The target is subtilisin inhibitor 1 from Mesangiospermae, possibly a single domain of it.

Target sequence: MAEEKQQGSISPQELASPTKTRWPELVGVSADEAEKKIKEDMPDAHIQVVPPNTPVTLDFRFNRVRLFVDESNKVIEAPTIG

Starting antibody Fv, with heavy (HC) and light (LC) chains each numbered sequentially: VH: QVQLVQSGAEVKKPGSSVKVSCKASGGTIRNYLISWVRQAPGQGLEWMGWIVAKLRMTNYAQKFQGRVIITADESSNTAYMELNSLKSEDTAVYYCAKLIELDDDEDETGYYGILDIWGQGTMVTVSS VL: DIVLTQTPLSLPVSLGDQASISCRSSQSSVLYNGNSSLHWYLQKPGQSPKLLIYKASNRFSGVPDRFSGSGSGTDFTLKISRVEAEDLGVYFCSQDTSFYRLTFGAGTKLELK

Backbone model:
């Protein structure tokens, strides 16, 4: 039998559940460990490690999380989808 | 073609709130980044904030932080901007506008702080 | 915060004139690939703003080739080679940042002498 159920039967709470978009807990964490933790929450994340004094593009990407790091490869601001 | 159609003009008292709607047609609001921009009579453009509808992720201009709430409702294909604690200087035309989507050399879509489609504007008058 | 300074604030012209509008940014808009974050909009009387030029020099779809943008860093120019009546209105420059925040210039009104 073909299944004709509409997705509209999904409860509002399931549709309204917040997606994690920021990782403030990762400030000060190494880039490698930060990537691992982000991928636990967002397995399809594309991680871009951004070295000090490196300019970036001004585009927004749904599947990208940038890790801005210091000279010791430690995250210096909360990673955010973007 | 994508269009953004806004709710009608409103007259408000100081201290009240307004909620302006922005309905998308020819496209799906979930796939857009929507900015809100206002223009006081005879003045320039002032950015208020934006929403990534799919993620319910918002970013507000510092001037409006704490007074503005930007939301999106996928079921009605509509974005909203609510401005609280209205003052006479909030008298303006309020626009919603969509951020442009550009493909890069890797055939992936990027979203930029460039507004390609604008709603028709909503006049909000705040008077005692 | 970025401040965009447009000059002149009013530009009286005759139809067929060349026109040049300047936008100066308080911060450089240099990006990783050298692209500018400076954009131009036209607001005709009684209308919503419309995108003209993005990333300093790219004409948006449907924008006539008499419009051209140039500049880099902090200094940007919009030129109209031959002003037509439909070009009258207020021109705004805009700049975005890495957090997708937007700033607008005060506008330049292109009007008939």
């Amino acid at each position: 039998m073909a299944e004709e159920k509409q997705q509209g039967s999904i409860s509002p709470q399931e549709l309204a559940s917040p997606t994690k978009t920021r990782w403030p807990e990762l400030v000060g964490v190494s880039a490698d460990e930060a990537e691992k933790k982000i991928k636990e929450d967002m397995p399809d994340a594309h991680i871009q490690v951004v070295p000090p004094n490196t300019p970036v593009t001004l585009d927004f990407r749904f599947n990208r999380v940038r890790l801005f790091v210091d000279e010791s490869n430690k995250v210096i601001e909360a990673p955010t989808i973007g | 073609q994508v269009q953004l159609v806004q709710s009608g003009a409103e007259v408000k008292k100081p201290g009240s709130s307004v909620k302006v709607s922005c309905k998308a047609s020819g496209g799906t609001i979930r796939n857009y980044l929507i900015s809100w921009v206002r223009q006081a009579p005879g003045q320039g453009l002032e950015w208020m904030g934006w929403i990534v509808a799919k993620l319910r992720m918002t970013n507000y201009a510092q001037k409006f932080q704490g007074r503005v709430i930007i939301t999106a409702d996928e079921s009605s294909n509509t974005a909203y901007m609510e401005l609280n604690s209205l003052k006479s200087e909030d008298t303006a035309v309020y626009y919603c506008a969509k951020l442009i989507e550009l493909d890069d050399d890797e055939d992936e879509t990027g979203y930029y702080g460039i507004l390609d489609i604008w709603g028709q504007g909503t006049m909000v008058t705040v008077s005692s | 915060d970025i401040v965009l300074t447009q000059t002149p604030l009013s530009l009286p012209v005759s139809l067929g004139d060349q026109a040049s509008i300047s936008c100066r940014s308080s911060q450089s808009s240099v990006l990783y690939n050298g692209n500018s974050s400076l954009h131009w909009y036209l607001q005709k009387p009684g209308q919503s703003p419309k995108l003209l030029i993005y990333k300093a020099s790219n004409r948006f779809s449907g924008v006539p080739d008499r419009f051209s943008g140039s500049g880099s860093g902090t200094d940007f120019t919009l030129k109209i080679s031959r002003v037509e009546a439909e070009d009258l209105g207020v021109y705004f420059c805009s700049q975005d940042t890495s957090f997708y925040r937007l700033t607008f210039g005060a506008g330049t009104k292109l009007e008939l002498k």

All structures and binding effects here are computed predictions, with no experimental measurements behind them.

Design 1 makes two edits to the starting antibody, LC Y32A and LC T97D. LC Tyr32, in CDR-L1, only grazes the target's Pro55, Val56 and Thr57, and LC Thr97, in CDR-L3, is at the edge of target Leu58. The pair improves predicted affinity, and this design becomes the parent. Ala32 rests against Val56, while Asp97 stays as peripheral as the threonine. Elsewhere, HC Tyr111 loses its packing against target Phe60. A small side chain may let CDR-L1 settle closer to the target loop, though neither edit is tested alone.

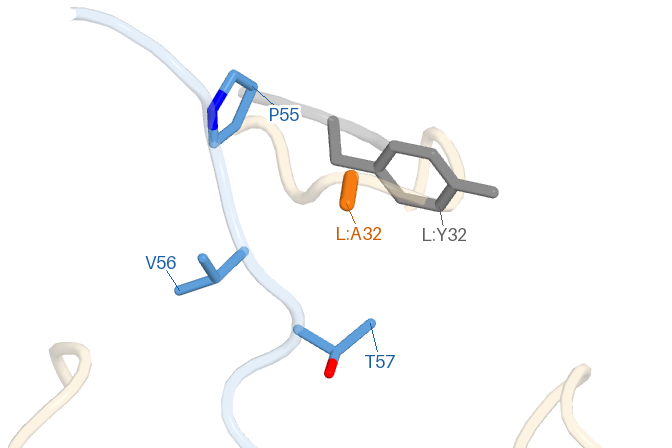
LC Y32A beside target Pro55, Val56 and Thr57, with the old side chain in gray, the new one in orange and target residues in blue. These views use one predicted model apiece and draw its polar contacts as dashes; the text goes by what most predictions agree on, which may be fewer bonds.

Design 2 is HC G110V. This CDR-H3 glycine has only glancing contact with target Asp59, Phe60 and Arg61. The edit leaves the antibody a stronger predicted binder and is carried forward. Val110 lies against Asp59 and Arg61. LC Ala32 also gains a backbone-to-backbone hydrogen bond with target Val56, while HC Met57 comes away from target Thr80. Valine probably fills space that glycine leaves empty, and its branched side chain may also steady the loop.

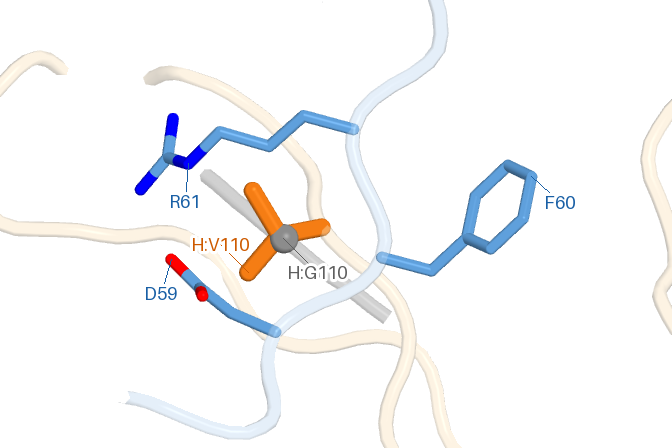
HC G110V with target Asp59, Phe60 and Arg61.

Design 3 tries LC F99Y in CDR-L3, where the phenylalanine sits against target Phe68 and Glu77. The binder bearing it is predicted to stick about as well as the parent, which stays. Tyr99 keeps both contacts and adds a hydrogen bond to Glu77. That bond may only repay the cost of taking the hydroxyl and carboxylate away from water.

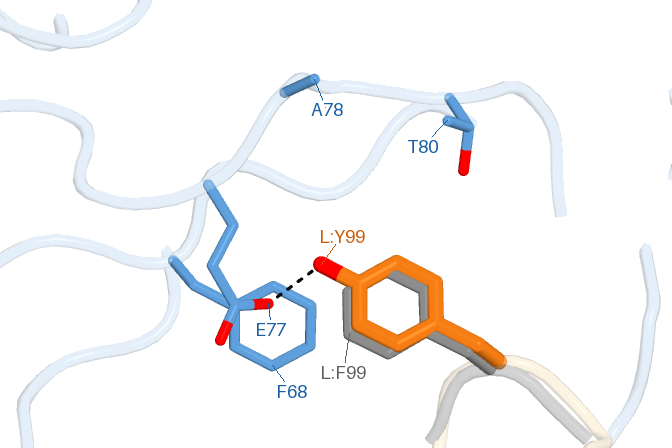
LC F99Y with target Phe68, Glu77, Ala78 and Thr80.

Design 4 is HC L55N. The CDR-H2 leucine nestles against target Thr21, Phe62 and Ile81. This variant's affinity is estimated to be far lower than the parent's, and the edit is dropped. The complex has no reliable predicted arrangement, so there are no new contacts to read. Asparagine is close to leucine in size but polar, which suggests that this largely hydrophobic patch needs a nonpolar partner.

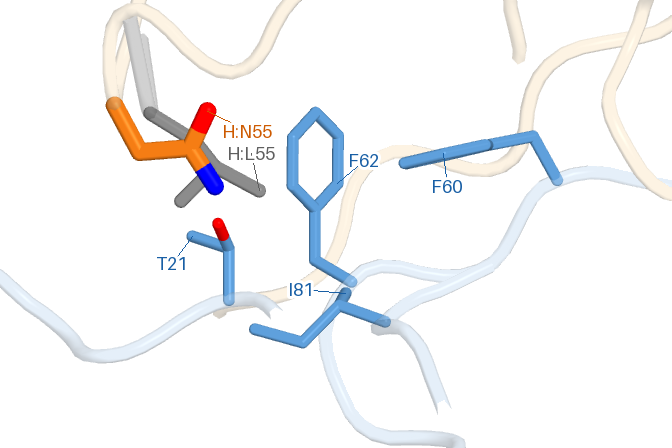
HC L55N, laid onto the parent's pose, with target Thr21, Phe60, Phe62 and Ile81.

Design 5 combines HC L55N with HC Y111L. Leu55 again starts from its patch of Thr21, Phe62 and Ile81, while Tyr111, in CDR-H3, leans on target Phe62 and hydrogen-bonds backbone to backbone with Phe60. The pair greatly weakens predicted affinity, and the parent stands. Again no trustworthy pose emerges. L55N does as much by itself, so all this shows about Leu111 is that it fails to rescue the loss.

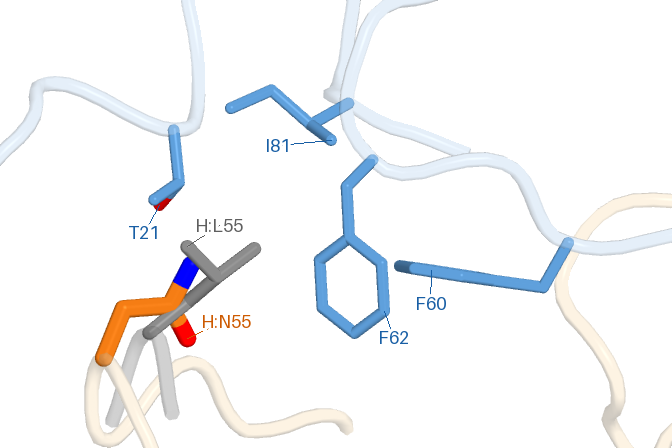
HC L55N in design 5, laid onto the parent's pose, with target Thr21, Phe60, Phe62 and Ile81.

Design 6 pairs HC L55F with HC V110N, replacing the leucine on that same patch and the valine against target Asp59 and Arg61. These edits leave a weaker predicted binder and are not kept. The antibody adopts a different pose. Phe55 retains the leucine's partners and also reaches target Thr19, whereas Asn110 only brushes Arg61. The larger ring may push the binder out of position, or the loss of valine's packing may be responsible; the two cannot be separated here.

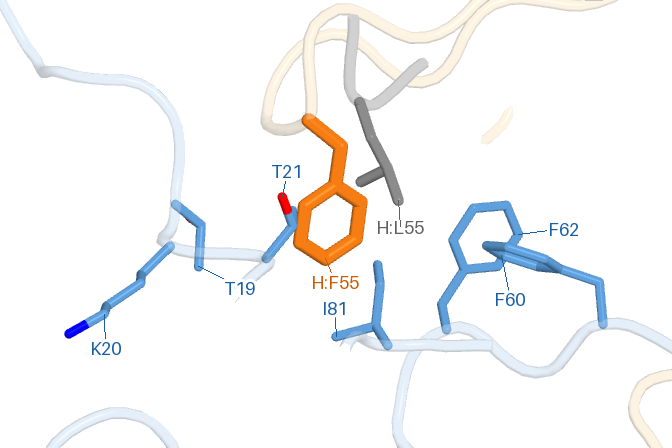
HC L55F with target Thr19, Lys20, Thr21, Phe60, Phe62 and Ile81.

Design 7 brings together HC L33Y, HC Y111I and LC S98K. In the parent, HC Leu33 of CDR-H1 touches target Phe60, HC Tyr111 engages the Phe60 backbone and Phe62, and LC Ser98 lies against target Phe68. The binder bearing all three is expected to stick far worse than the parent and is set aside.

Tyr33 now meets target Pro55 and Leu58 and hydrogen-bonds to the Val56 backbone. Ile111 sits by Val56 and Thr57, and Lys98 finds no stable partner. HC Met57 loses target Ile81, and LC Tyr100 loses its hydrogen bond to the backbone of target Asp59. The heavy chain appears to have slid along the target loop, away from Phe60 and Phe62. A bulky tyrosine at 33 or the missing ring at 111 could cause this, but no edit is isolated.

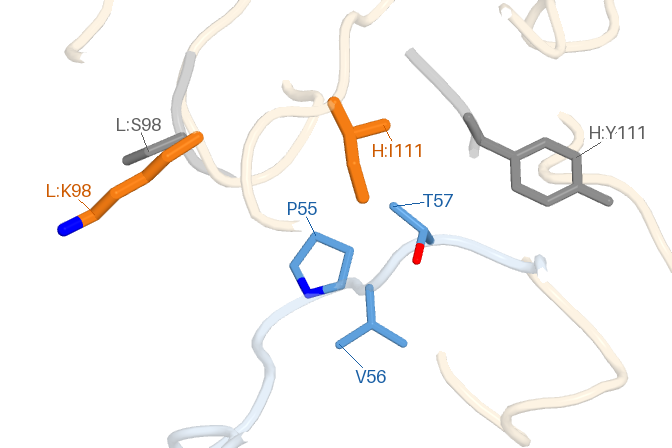
HC Y111I and LC S98K, with the parent laid onto the new pose, and target Pro55, Val56 and Thr57.

Design 8 carries HC D104E and LC A32G. HC Asp104 forms a salt bridge with target Arg61, and LC Ala32 touches target Val56 and hydrogen-bonds to its backbone. The variant's estimated affinity is close to that of the parent, which is retained. Glu104 makes only marginal contact with Arg61, and Gly32 keeps the backbone bond but gives up the packing. Unless the edits offset each other, neither the salt bridge nor the alanine methyl seems essential.

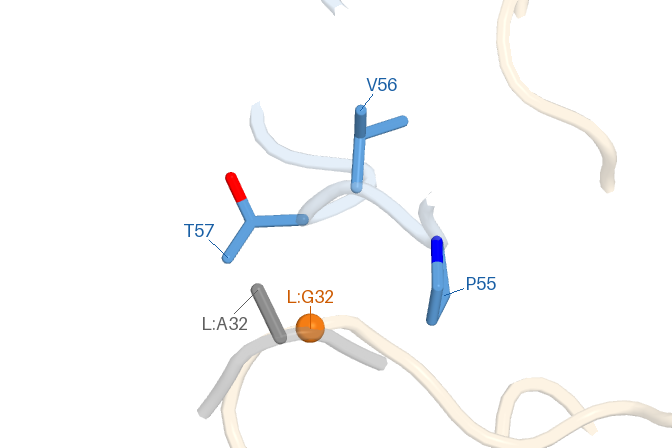
LC A32G with target Pro55, Val56 and Thr57.

Design 9 is HC Y111F alone, at the tyrosine that contacts target Phe62 and the Phe60 backbone. It leaves predicted affinity about as is, so the parent is unchanged. Phe111 preserves both interactions. The hydroxyl appears dispensable, as would be expected when the ring does the packing and the main chain makes the hydrogen bond.

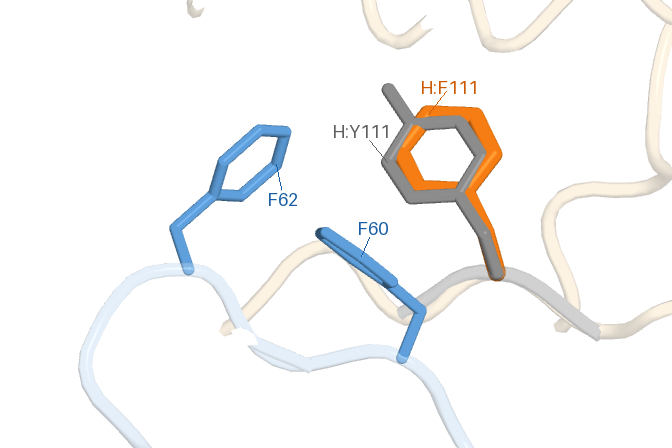
HC Y111F with target Phe60 and Phe62.

Design 10 tests HC L33I, where the leucine rests on target Phe60. The edit gives a roughly equal predicted binder and is not adopted. Ile33 keeps the contact, and HC Tyr111 regains its packing against Phe60. The site seems to accept either branching pattern in an aliphatic side chain of this size.

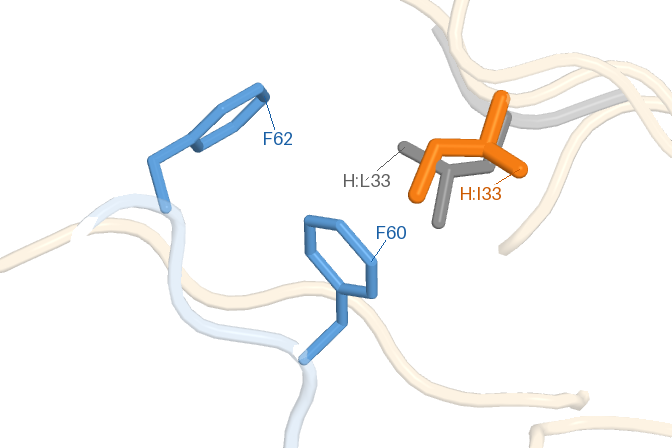
HC L33I with target Phe60 and Phe62.

Design 11 combines HC N31D, HC Y111F and LC L31D. HC Asn31 has no persistent target contact, HC Tyr111 meets Phe62 and the Phe60 backbone, and LC Leu31 lies against target Leu58. The binder bearing these edits is predicted to stick better than the parent and takes its place, with all three carried forward.

HC Asp31 still stays clear of the target, and Phe111 keeps the tyrosine's interactions. LC Asp31 merely skims the target from Pro55 to Leu58, and LC Asn33 loses its contact with Thr57. Since Y111F alone makes little difference, the gain probably involves one or both aspartates, but the contacts do not explain it.

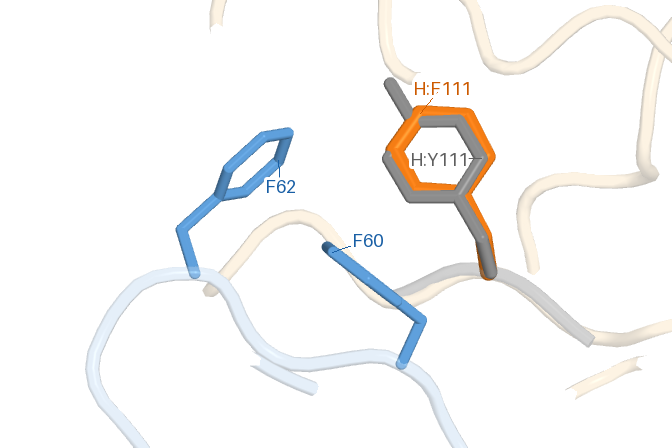
HC Y111F in design 11, with target Phe60 and Phe62.

Design 12 is HC K54R, at a CDR-H2 lysine that lies against target Phe62. Its affinity is estimated to be near the parent's, and the lysine stays. Arg54 makes the same contact. Both residues offer a long aliphatic stem ending in a positive charge, so they probably serve the ring equally well.

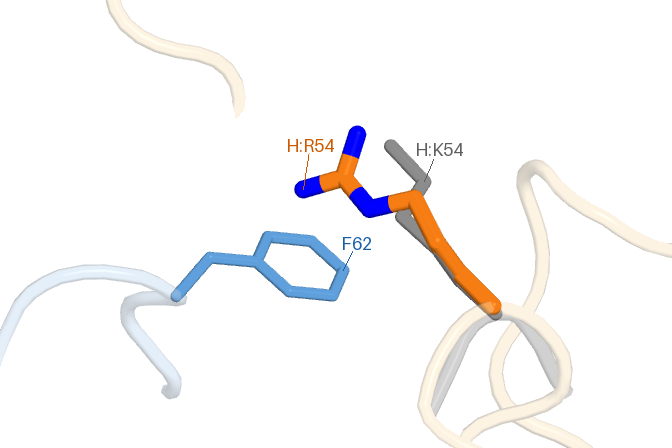
HC K54R with target Phe62.

Design 13 joins HC T109P with LC F99Y. HC Thr109 is at the fringe of target Phe60 and Phe62, and in this parent LC Phe99 rests on Phe68. The pair leaves predicted affinity essentially unchanged and is not taken up. Pro109 makes no lasting contact. Tyr99 trades Phe68 for packing and a hydrogen bond with target Glu77, and LC Ala32 picks up target Thr57. As in design 3, the bond to Glu77 brings no evident net benefit.

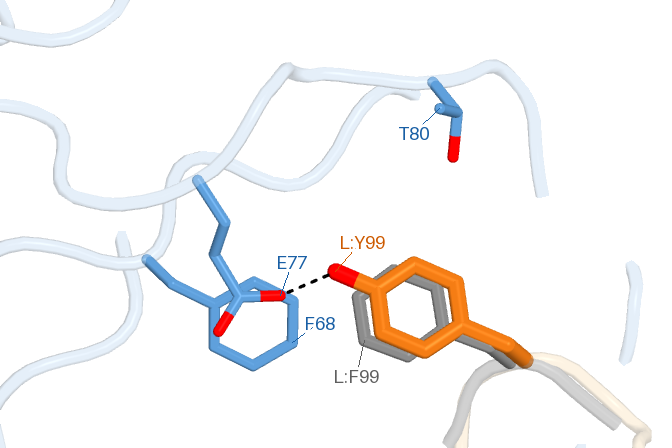
LC F99Y in design 13, with target Phe68, Glu77 and Thr80.

Design 14 pairs HC K54R with HC D103E. Lys54 contacts target Phe62, while Asp103 has no regular partner on the target. The edits yield about as good a predicted binder as the parent, which is kept. Arg54 stays on Phe62, Glu103 remains unengaged, and HC Phe111 adds packing against target Phe60. Both swaps conserve charge, which likely accounts for how little changes.

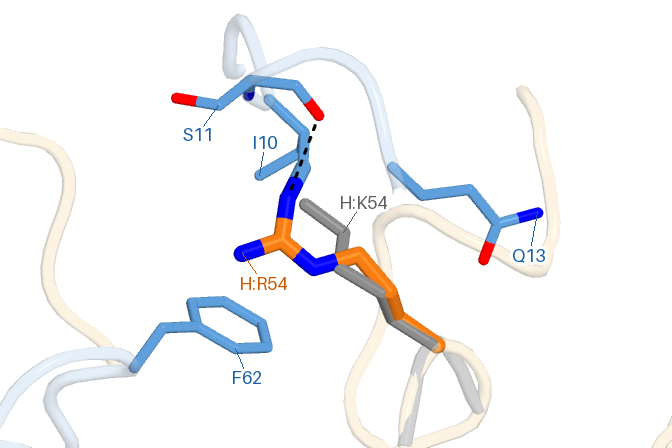
HC K54R, with the parent laid onto the new pose, and target Ile10, Ser11, Gln13 and Phe62.

Design 15 makes HC E101Q, HC E108N and LC F99Y. HC Glu101 has no consistent target contact, HC Glu108 forms a salt bridge with target Arg61, and LC Phe99 touches Phe68. The binder bearing them is expected to stick about as well as the parent, which remains in place. Gln101 stays off the target, Asn108 barely reaches Arg61, and Tyr99 again turns to Glu77 and hydrogen-bonds with it. The salt bridge seems expendable, perhaps because HC Asp104 is still available to Arg61, although compensation by the other edits cannot be excluded.

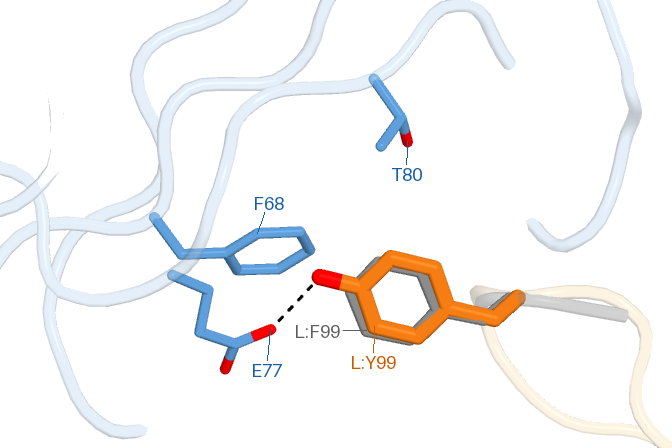
LC F99Y in design 15, with target Phe68, Glu77 and Thr80.

The best overall is design 11, which carries HC N31D, G110V and Y111F together with LC L31D, Y32A and T97D. It is predicted to bind far better than the starting antibody, and its interface is modelled with confidence.

Final sequence: VH: QVQLVQSGAEVKKPGSSVKVSCKASGGTIRDYLISWVRQAPGQGLEWMGWIVAKLRMTNYAQKFQGRVIITADESSNTAYMELNSLKSEDTAVYYCAKLIELDDDEDETVFYGILDIWGQGTMVTVSS VL: DIVLTQTPLSLPVSLGDQASISCRSSQSSVDANGNSSLHWYLQKPGQSPKLLIYKASNRFSGVPDRFSGSGSGTDFTLKISRVEAEDLGVYFCSQDDSFYRLTFGAGTKLELK

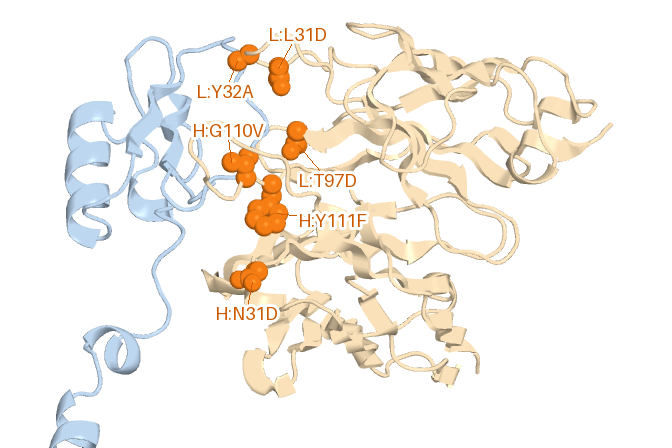
The whole final complex, with the target in pale blue, the binder in pale orange and side chains that differ from the start as orange spheres.

The predictions favor a binder that covers the target loop from Pro55 to Phe62 with close-fitting nonpolar side chains and hydrogen-bonds to its backbone. Around target Phe60 and Phe62, they favor leucine or isoleucine at HC 33, phenylalanine or tyrosine at HC 111, and lysine or arginine at HC 54. At HC 55 they favor leucine, facing target Thr21, Phe62 and Ile81, and at HC 110 valine, against Asp59 and Arg61. A small residue at LC 32 suits the approach to the Val56 backbone, and either phenylalanine or tyrosine serves at LC 99. HC Val52, Met57 and Tyr112 and LC Tyr100 also carry the modelled interface, but are never varied. The aspartates at HC 31, LC 31 and LC 97 arrive with predicted gains, though their own roles are unresolved.

The clearest thing to avoid is polar asparagine at HC 55. Phenylalanine there, asparagine at HC 110, tyrosine at HC 33, aliphatic residues at HC 111 and lysine at LC 98 appear only in combinations with weaker predicted binding, so they are suspect but not individually to blame. Polar side-chain contacts seem to matter less: a hydrogen bond to target Glu77 brings no predicted gain, and designs lacking either salt bridge to Arg61 hold their predicted affinity, though the two are never removed together.